# Interface mutations in a minibinder for ribonuclease VapC

Target, ribonuclease VapC: MILADTSVWIDHFRQVDAELRTIIEHDRLLCHPAVVGELALGSLRDRERVITFLAAQRQAFVATHDEVMTMIDRHGIFSMGIGYTDAHLLASILLDRRAALWTKDKRLQAAAEKAGASLHKPAHPRN

Starting binder: GEEELDRKMGEVVREIREESRSESSTKEKMEELFRRFVGLLRELIEEKRKAGEMYTNPVLKKWVRIAYLFGVVEKYFTEEEQEELREVI

Predicted starting complex, target first:
């Protein structure tokens, strides 16, 4: 199962990502409510259809606020330039060890490695 | 009992969080704290297994989730035990 962050989705809406399409087609997609929320605040073409589609997908385990704070302290993943939504994504991956995070943000990649959260390595990384 | 284990596990988690933020943190101290946490978790698991509450008890679910977030499940539990714990959360 692959959990794509907000930036992966935004890029896909701008130009279809063949790997993300394949992940969707093979039922490997995992969605996080915080990512859906960030997308819902943006300017989406066909907004209602996109939000309905993402909400219907397999949803990640969602950590509580206290669980996220406990994880941040345990792994020392503060002062690394990641946001609170990013920390929620890491917590979801740690709660579901069969899942991997897809992100283009080098800082979030570094935090994932520090926390022991699995990263998806795309076949054609974007600069 | 459950209340005492819940309290003790909360205390160990506070110590782990403090130790993790300390400049004087050592691998040996962290391992000691994780072994104490895992020991308490195994007691809670056994108690809830005997009661037939393994998959329905919210206190056990809470501490198993914390164990995953700490990265200790993979280190201190067998593959068979990990499969069981995945069904708790």
């Amino acid at each position: 199962m692959i959990l794509a962050d907000t930036s992966v989705w935004i890029d896909h809406f701008r130009q279809v990502d063949a790997e993300l399409r394949t992940i969707i087609e093979h039922d490997r997609l995992l969605c996080h409510p915080a990512v859906v929320g960030e997308l819902a605040l943006g300017s989406l073409r066909d907004r209602e259809r996109v939000i309905t589609f993402l909400a219907a997908q397999r949803q990640a385990f969602v950590a509580t606020h206290d669980e996220v704070m406990t994880m941040i302290d345990r792994h020392g993943i503060f002062s690394m330039g990641i946001g609170y939504t990013d920390a929620h994504l890491l917590a979801s991956i740690l709660l579901d060890r069969r899942a991997a995070l897809w992100t283009k943000d080098k800082r979030l990649q570094a935090a994932a490695e520090k926390a022991g959260a699995s990263l998806h390595k795309p076949a054609h990384p974007r600069n | 009992g459950e209340e005492e284990l819940d309290r003790k596990m909360g205390e160990v988690v506070r110590e782990i969080r403090e130790e993790s933020r300390s400049e004087s943190s050592t691998k040996e101290k962290m391992e000691e704290l994780f072994r104490r946490f895992v020991g308490l978790l195994r007691e809670l698991i056994e108690e809830k297994r005997k009661a037939g509450e393994m998959y329905t008890n919210p206190v056990l679910k809470k501490w198993v989730r914390i164990a995953y977030l700490f990265g200790v499940v993979e280190k201190y539990f067998t593959e068979e035990e990990q499969e069981e714990l995945r069904e708790v959360i």

All structures and outcomes here come from computation, and none has been measured in an experiment.

## Binder helices 1 and 3 and their surroundings

Step 1 takes the starting binder as the reference and puts glutamate in place of Arg7, a helix 1 residue with no lasting target contact. The prediction is essentially unchanged. Glu7 does not engage the target either, which probably explains why the charge reversal is tolerated. Mutations carry forward only when a variant beats the reference, so Arg7 stays.

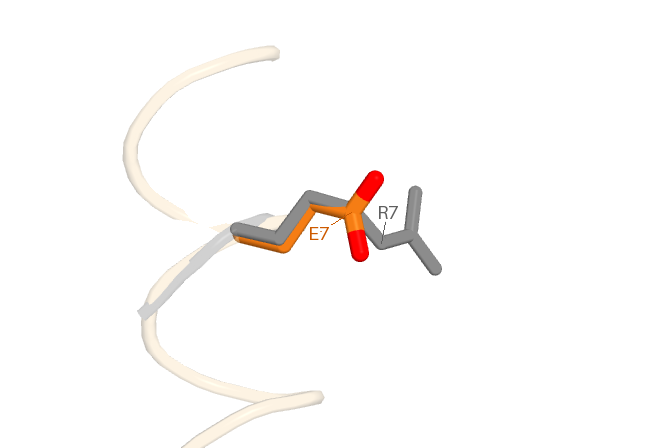
Glutamate (orange) in place of binder Arg7 (gray), with target residues, blue in the close-ups, too distant to be drawn. Dashes in these pictures mark polar contacts in a single prediction; the description keeps to bonds found in a majority of the models.

Step 2 combines serine in place of Val13, lysine in place of Arg17, glutamine in place of Glu74 and methionine in place of Ile89. Binder Arg17 hydrogen-bonds to target Thr70 and forms a salt bridge with target Asp73, while binder Glu74 pairs with target Arg97. Val13 only grazes target Thr70, as Ile89 does target Phe61 and Leu95. The variant comes out far behind in the prediction. It cannot be placed reliably on the target, so the loss cannot be traced to one contact.

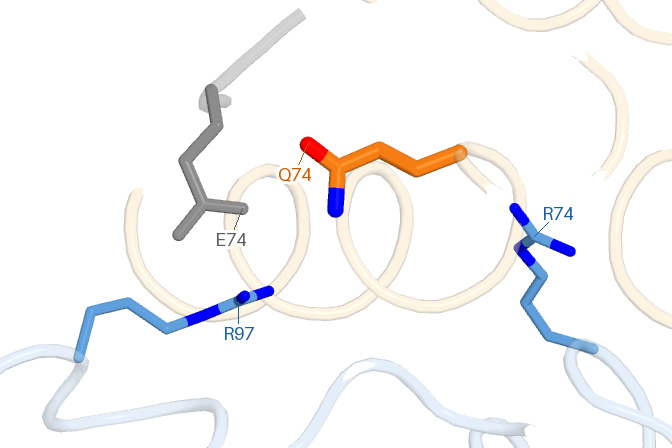
Glutamine in place of binder Glu74, laid onto the reference pose beside target Arg74 and Arg97.

Step 3 has methionine in place of Arg17, valine in place of Arg21, isoleucine in place of Leu69 and arginine in place of Phe70. Both original arginines pair with target Asp73. On binder helix 3, Leu69 nestles among target Glu67, Met71, Ala91 and Leu95, and Phe70 lies against target Thr70 and Arg74. The modelled interaction gets much weaker. Positions 69 and 70 keep their partners, but Met17 and Val21 hold none. The lost salt bridges and a new positive charge beside target Arg74 may both contribute.

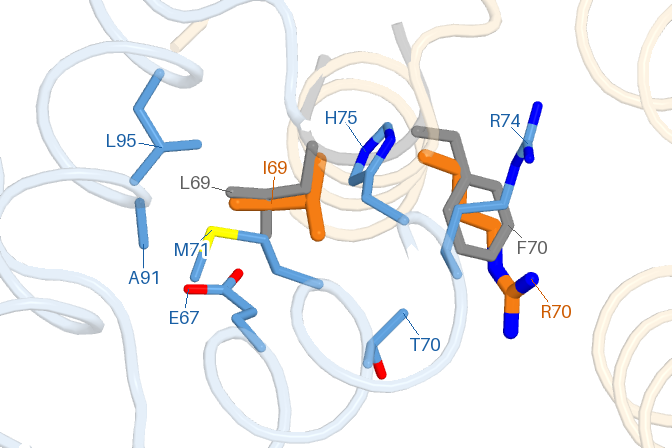
Isoleucine in place of binder Leu69 and arginine in place of Phe70, with target Glu67, Thr70, Met71, Arg74, His75, Ala91 and Leu95.

Step 4 tests alanine in place of Arg65. This helix 3 arginine hydrogen-bonds to the backbone of target Val62, pairs with target Glu67 and leans on target Leu95. The mutation is predicted to destabilize the complex severely. Ala65 scarcely reaches Glu67 or Leu95, suggesting that the site depends on arginine's length and charged tip.

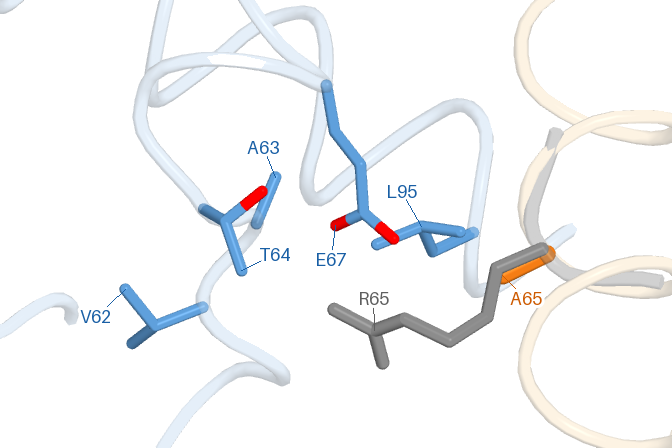
Alanine in place of binder Arg65, near target Val62, Glu67 and Leu95.

In step 5, alanine in place of Arg17 removes the side chain that bonds to target Thr70 and Asp73. The variant comes out level with the reference in the prediction. Ala17 merely brushes Asp73, so those bonds appear dispensable here, perhaps because binder Arg21 still pairs with the aspartate.

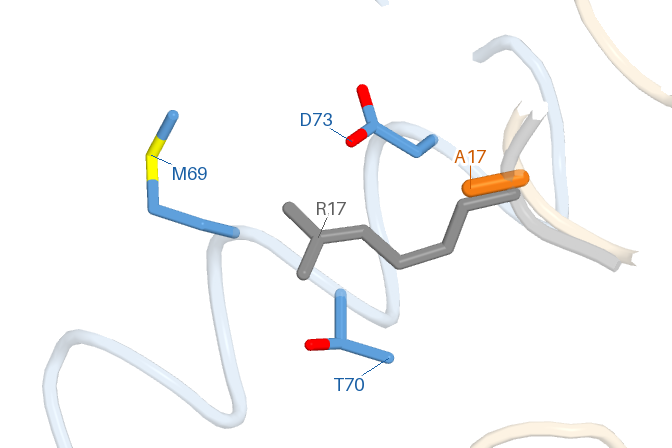
Alanine in place of binder Arg17, facing target Met69, Thr70 and Asp73.

Step 6 puts aspartate in place of Phe70, whose ring rests on target Thr70 and Arg74. The modelled interaction gets weaker. Asp70 still touches Arg74 and keeps the backbone hydrogen bond to it, but loses Thr70, and binder Leu69 parts from target Met71. A short, charged side chain probably covers this surface poorly, and no salt bridge forms to compensate.

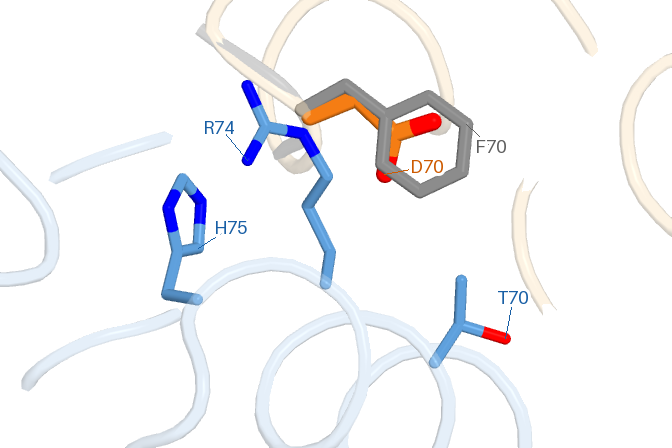
Aspartate in place of binder Phe70, with target Thr70, Arg74 and His75.

## The target loop around Arg97 and the binder's flanking helices

Step 7 puts glutamine in place of Arg86, which sits on binder helix 5 close to the like charge of target Arg98. The variant comes out ahead in the prediction and becomes the reference. Gln86 hydrogen-bonds to the backbone of target Leu95 and Arg97 and lies against target Asp96 and Arg97. Target Arg97 switches its salt bridge from binder Glu74 to Glu79 and meets binder Gln82, while binder Ile89 settles onto target Phe61. Removing the repulsion likely lets helix 5 close on this loop.

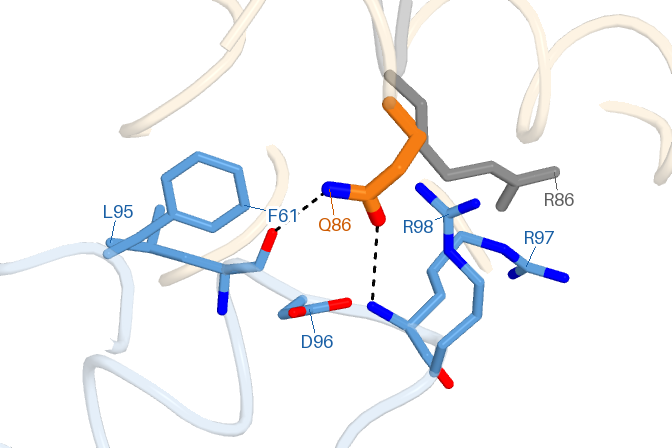
Glutamine in place of binder Arg86, beside target Phe61, Leu95, Asp96, Arg97 and Arg98.

Step 8 tries glutamate in place of Lys8, a helix 1 residue without a regular target partner. The modelled interaction holds steady. Glu8 finds no partner either, so its charge probably matters little.

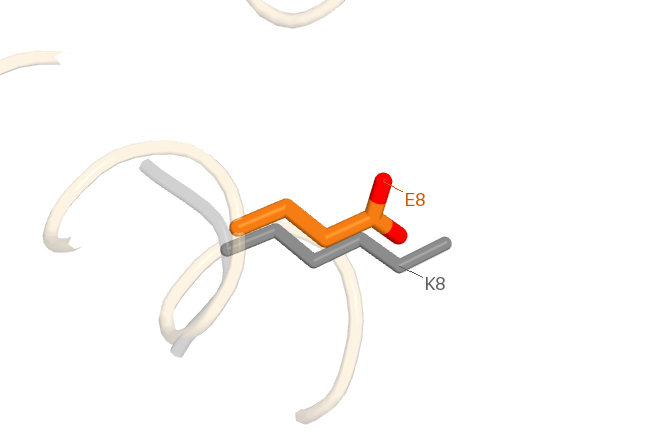
Glutamate in place of binder Lys8, with no target residue near enough to draw.

Step 9 brings asparagine in place of Arg17, aspartate in place of Arg21, tryptophan in place of Phe34 and aspartate in place of Tyr68. The arginines pair with target Asp73, Phe34 touches target Arg74, and Tyr68 covers target Leu95 and Arg97. The set is predicted to destabilize the complex greatly, and no dependable binding arrangement emerges. An acid facing Asp73 and lost cover for Leu95 are plausible causes, but neither is tested alone.

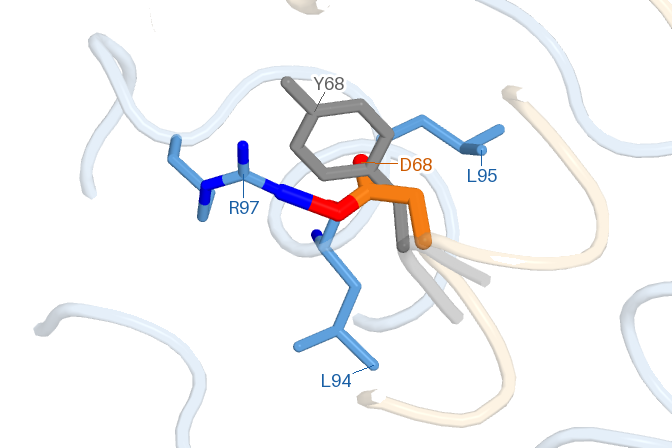
Aspartate in place of binder Tyr68, near target Leu94, Leu95 and Arg97.

Step 10 puts tyrosine in place of Phe34, the helix 2 residue lying against target Arg74. This comes out behind in the prediction. Tyr34 keeps the contact and adds a hydrogen bond to Arg74, so the contacts do not explain the loss. Taking the hydroxyl out of water may cost more than the bond returns.

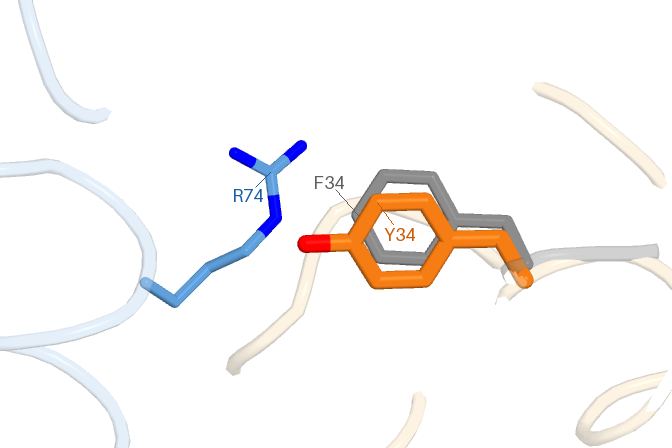
Tyrosine in place of binder Phe34, next to target Arg74.

Step 11 has aspartate in place of Glu87, a helix 5 residue that makes no sustained target contact. No real change in stability is predicted. The shorter acid also stays out of the interface.

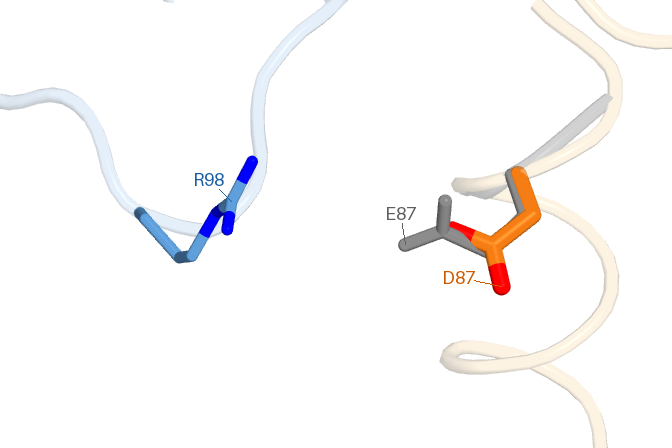
Aspartate in place of binder Glu87, with target Arg98.

Step 12 tries tryptophan in place of the same Glu87. The variant ties with the reference in the prediction. Even this large ring gains no steady contact, suggesting that the position has little say in binding.

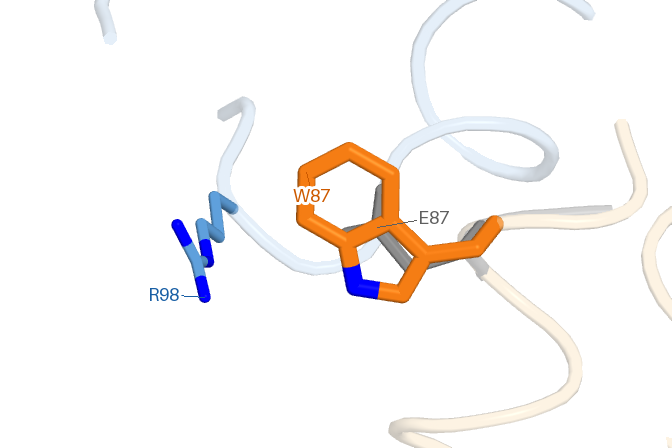
Tryptophan in place of binder Glu87, with target Arg98.

## Binder helix 3 between target Arg74 and Leu95

Step 13 puts tyrosine in place of Phe70, over target Thr70 and Arg74. The modelled interaction stays about as strong. Tyr70 keeps the same contacts, presumably because the ring is preserved. Binder Arg17 loses its bonds to target Thr70 and Asp73, again without evident cost.

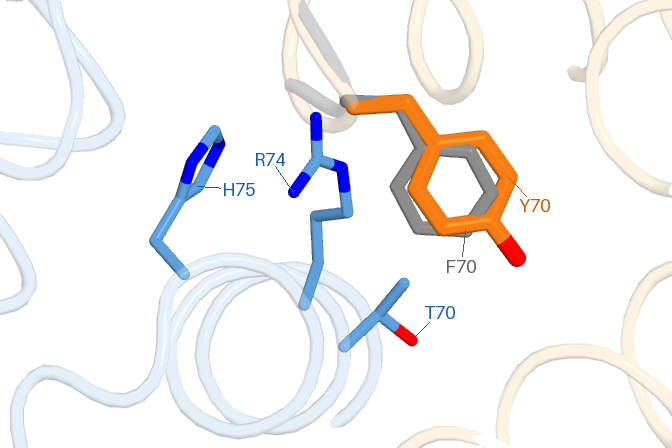
Tyrosine in place of binder Phe70, with target Thr70, Arg74 and His75.

Step 14 combines asparagine in place of Arg17, tyrosine in place of Leu69, phenylalanine in place of Gln86 and valine in place of Ile89. On the target, the old residues respectively meet Thr70 and Asp73, the patch around Met71, the backbone of Leu95 and Arg97, and Phe61 and Leu95. The prediction puts the variant far behind. Tyr69 hydrogen-bonds to target Glu67 but loses Met71, Phe86 lacks glutamine's hydrogen bonds, and Asn17 hardly reaches the target, while Val89 keeps its partners. Binder Phe70 also loses its backbone bond to target Arg74, so the bulkier Tyr69 may displace helix 3, though its share of the loss is unknown.

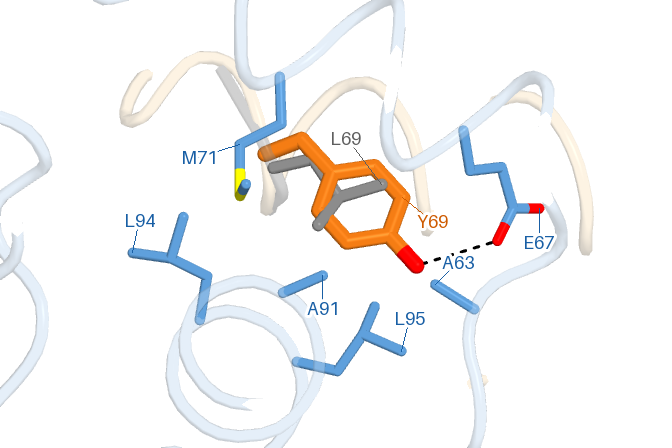
Tyrosine in place of binder Leu69, among target Glu67, Met71, Ala91, Leu94 and Leu95.

Step 15 puts leucine in place of Phe70, the ring against target Thr70 and Arg74. The mutation is predicted to stabilize the complex and joins Gln86 in the reference. Leu70 gives up Thr70 but keeps the contact and backbone bond with Arg74, and binder Ile66 now meets target Glu67. A compact side chain that remains nonpolar may let helix 3 seat better.

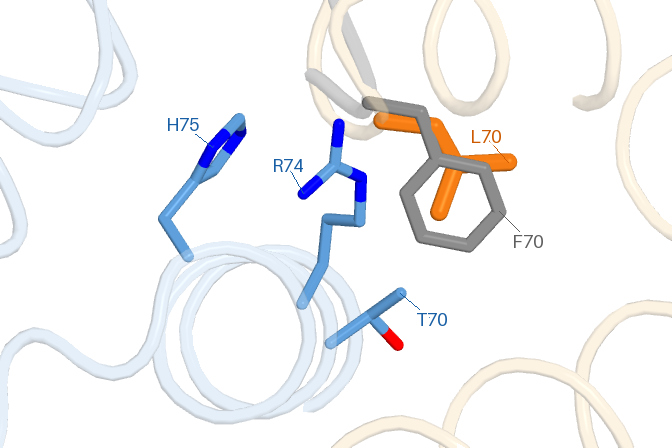
Leucine in place of binder Phe70, with target Thr70, Arg74 and His75.

Step 16 has valine in place of Ile16, glutamate in place of Arg17, glutamate in place of Tyr68 and proline in place of Leu69. Ile16 skims target Arg74, Arg17 pairs with target Asp73, and Tyr68 covers target Leu95 and Arg97. Leu69 fills the nonpolar patch and bonds through its backbone to target His75. The modelled interaction gets far weaker, and the binder's placement becomes uncertain. Proline may distort helix 3 and Glu17 may repel Asp73, but the effects cannot be separated.

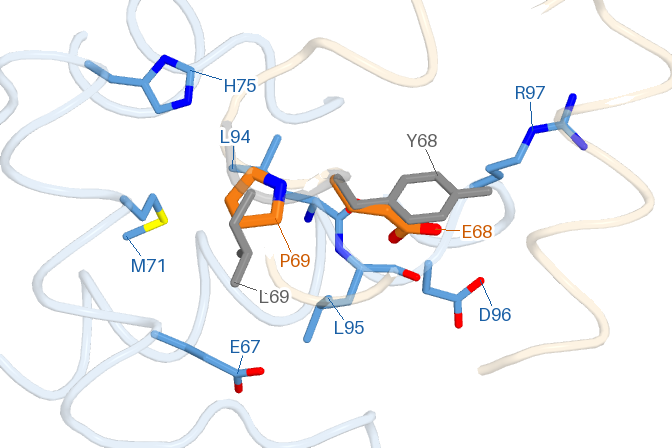
Proline in place of binder Leu69 and glutamate in place of Tyr68, laid onto the reference pose by target Glu67, Met71, His75, Leu95 and Arg97.

Step 17 brings lysine in place of Arg17, glutamine in place of Arg21, tyrosine in place of Leu70 and histidine in place of Gln82. The arginines pair with target Asp73, Leu70 touches target Arg74, and Gln82 touches target Arg97. This variant comes out behind in the prediction. Both salt bridges to Asp73 disappear, and Arg97 stays in contact with binder His82 but parts from binder Tyr68. Tyr70 reaches target Thr70 yet may add to the loss, since tyrosine only matched the phenylalanine that leucine beat.

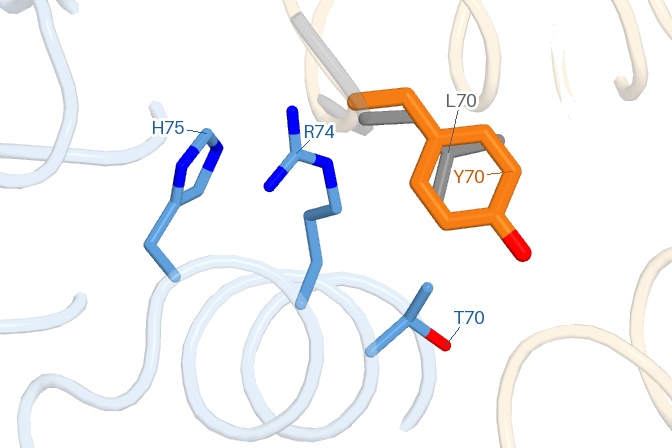
Tyrosine in place of binder Leu70, with target Thr70, Arg74 and His75.

Step 18 combines lysine in place of Arg21, tyrosine in place of Ile66, lysine in place of Tyr68 and methionine in place of Gln82. Arg21 pairs with target Asp73, Ile66 touches target Glu67, and Tyr68 covers target Leu95 and shares target Arg97 with Gln82. The modelled interaction gets stronger, and all four mutations enter the reference. Tyr66 hydrogen-bonds to target Asp66 and lies across target Glu67 and Thr70, while binder Arg17 gains a salt bridge to Asp66. Lys68 runs along target Leu94 and Leu95. These gains may outweigh the lost salt bridge at position 21 and Met82's faint contact with Arg97, though no single mutation can be credited.

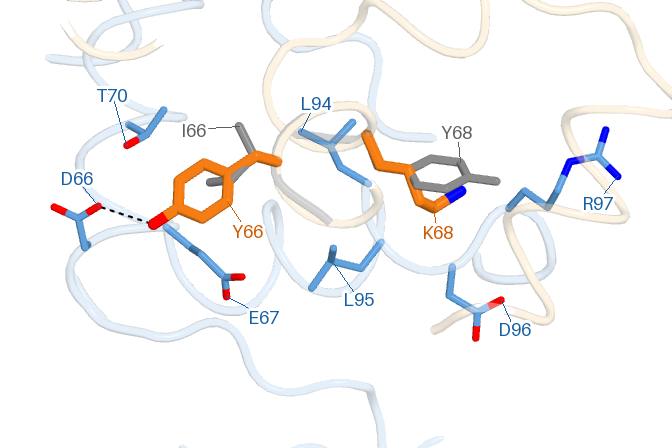
Lysine in place of binder Tyr68 and tyrosine in place of Ile66, with target Asp66, Glu67, Thr70, Leu94, Leu95 and Arg97.

Step 19 has arginine in place of Lys21, arginine in place of Leu70, valine in place of Glu83 and lysine in place of Glu87. Lys21 touches target Asp73, Leu70 touches target Arg74, Glu83 grazes target Arg97, and Glu87 has no partner. A large destabilization of the complex is predicted. Arg70 sets a positive charge close to Arg74, Arg21 makes no lasting contact, and binder Arg17 loses its bonds to target Asp66 and Thr70. Repulsion at position 70 would also fit step 3, although neither step isolates it.

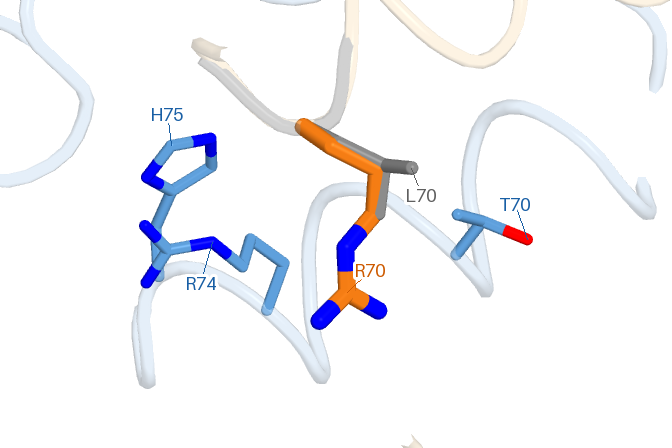
Arginine in place of binder Leu70, with target Thr70, Arg74 and His75.

## The whole interface

The best design is the step 18 variant, which comes out far ahead of the start and has a confidently predicted interface. It carries Lys21, Tyr66, Lys68, Leu70, Met82 and Gln86.

Final binder: GEEELDRKMGEVVREIREESKSESSTKEKMEELFRRFVGLLRELIEEKRKAGEMYTNPVLKKWVRYAKLLGVVEKYFTEEEMEELQEVI

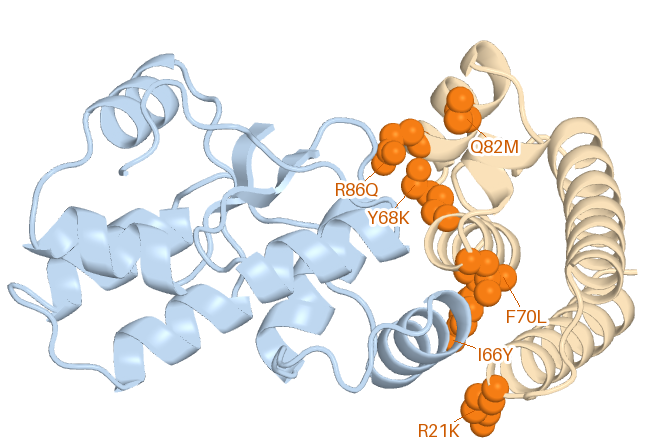
The final complex, with the target pale blue, the binder pale orange and side chains that differ from the start as orange spheres.

The predictions favor a binder anchored by helix 3. Position 65 calls for arginine, reaching target Glu67 and the backbone of target Val62. Leucine at 69 suits the target patch of Met71, Ala91, Leu94 and Leu95, although its replacements appear only alongside other mutations. Beside target Arg74, nonpolar side chains do best: leucine at 70 and phenylalanine at 34. Tyrosine at 66 and lysine at 68 are favored as part of a group.

At the target's Arg97 loop, the predictions favor a neutral hydrogen-bonding glutamine at 86, supported by binder Glu79 and Ile89. Basic residues at 17 and 21 complement target Asp73, though Arg17 alone is dispensable in the starting design. Binder positions 7, 8 and 87 tolerate the mutations tried.

The predictions argue against cutting position 65 back to alanine, and against aspartate at 70, tyrosine at 34 and arginine at 86. Less certainly, they also disfavor arginine at 70, proline or tyrosine at 69, and aspartate or glutamate at 68.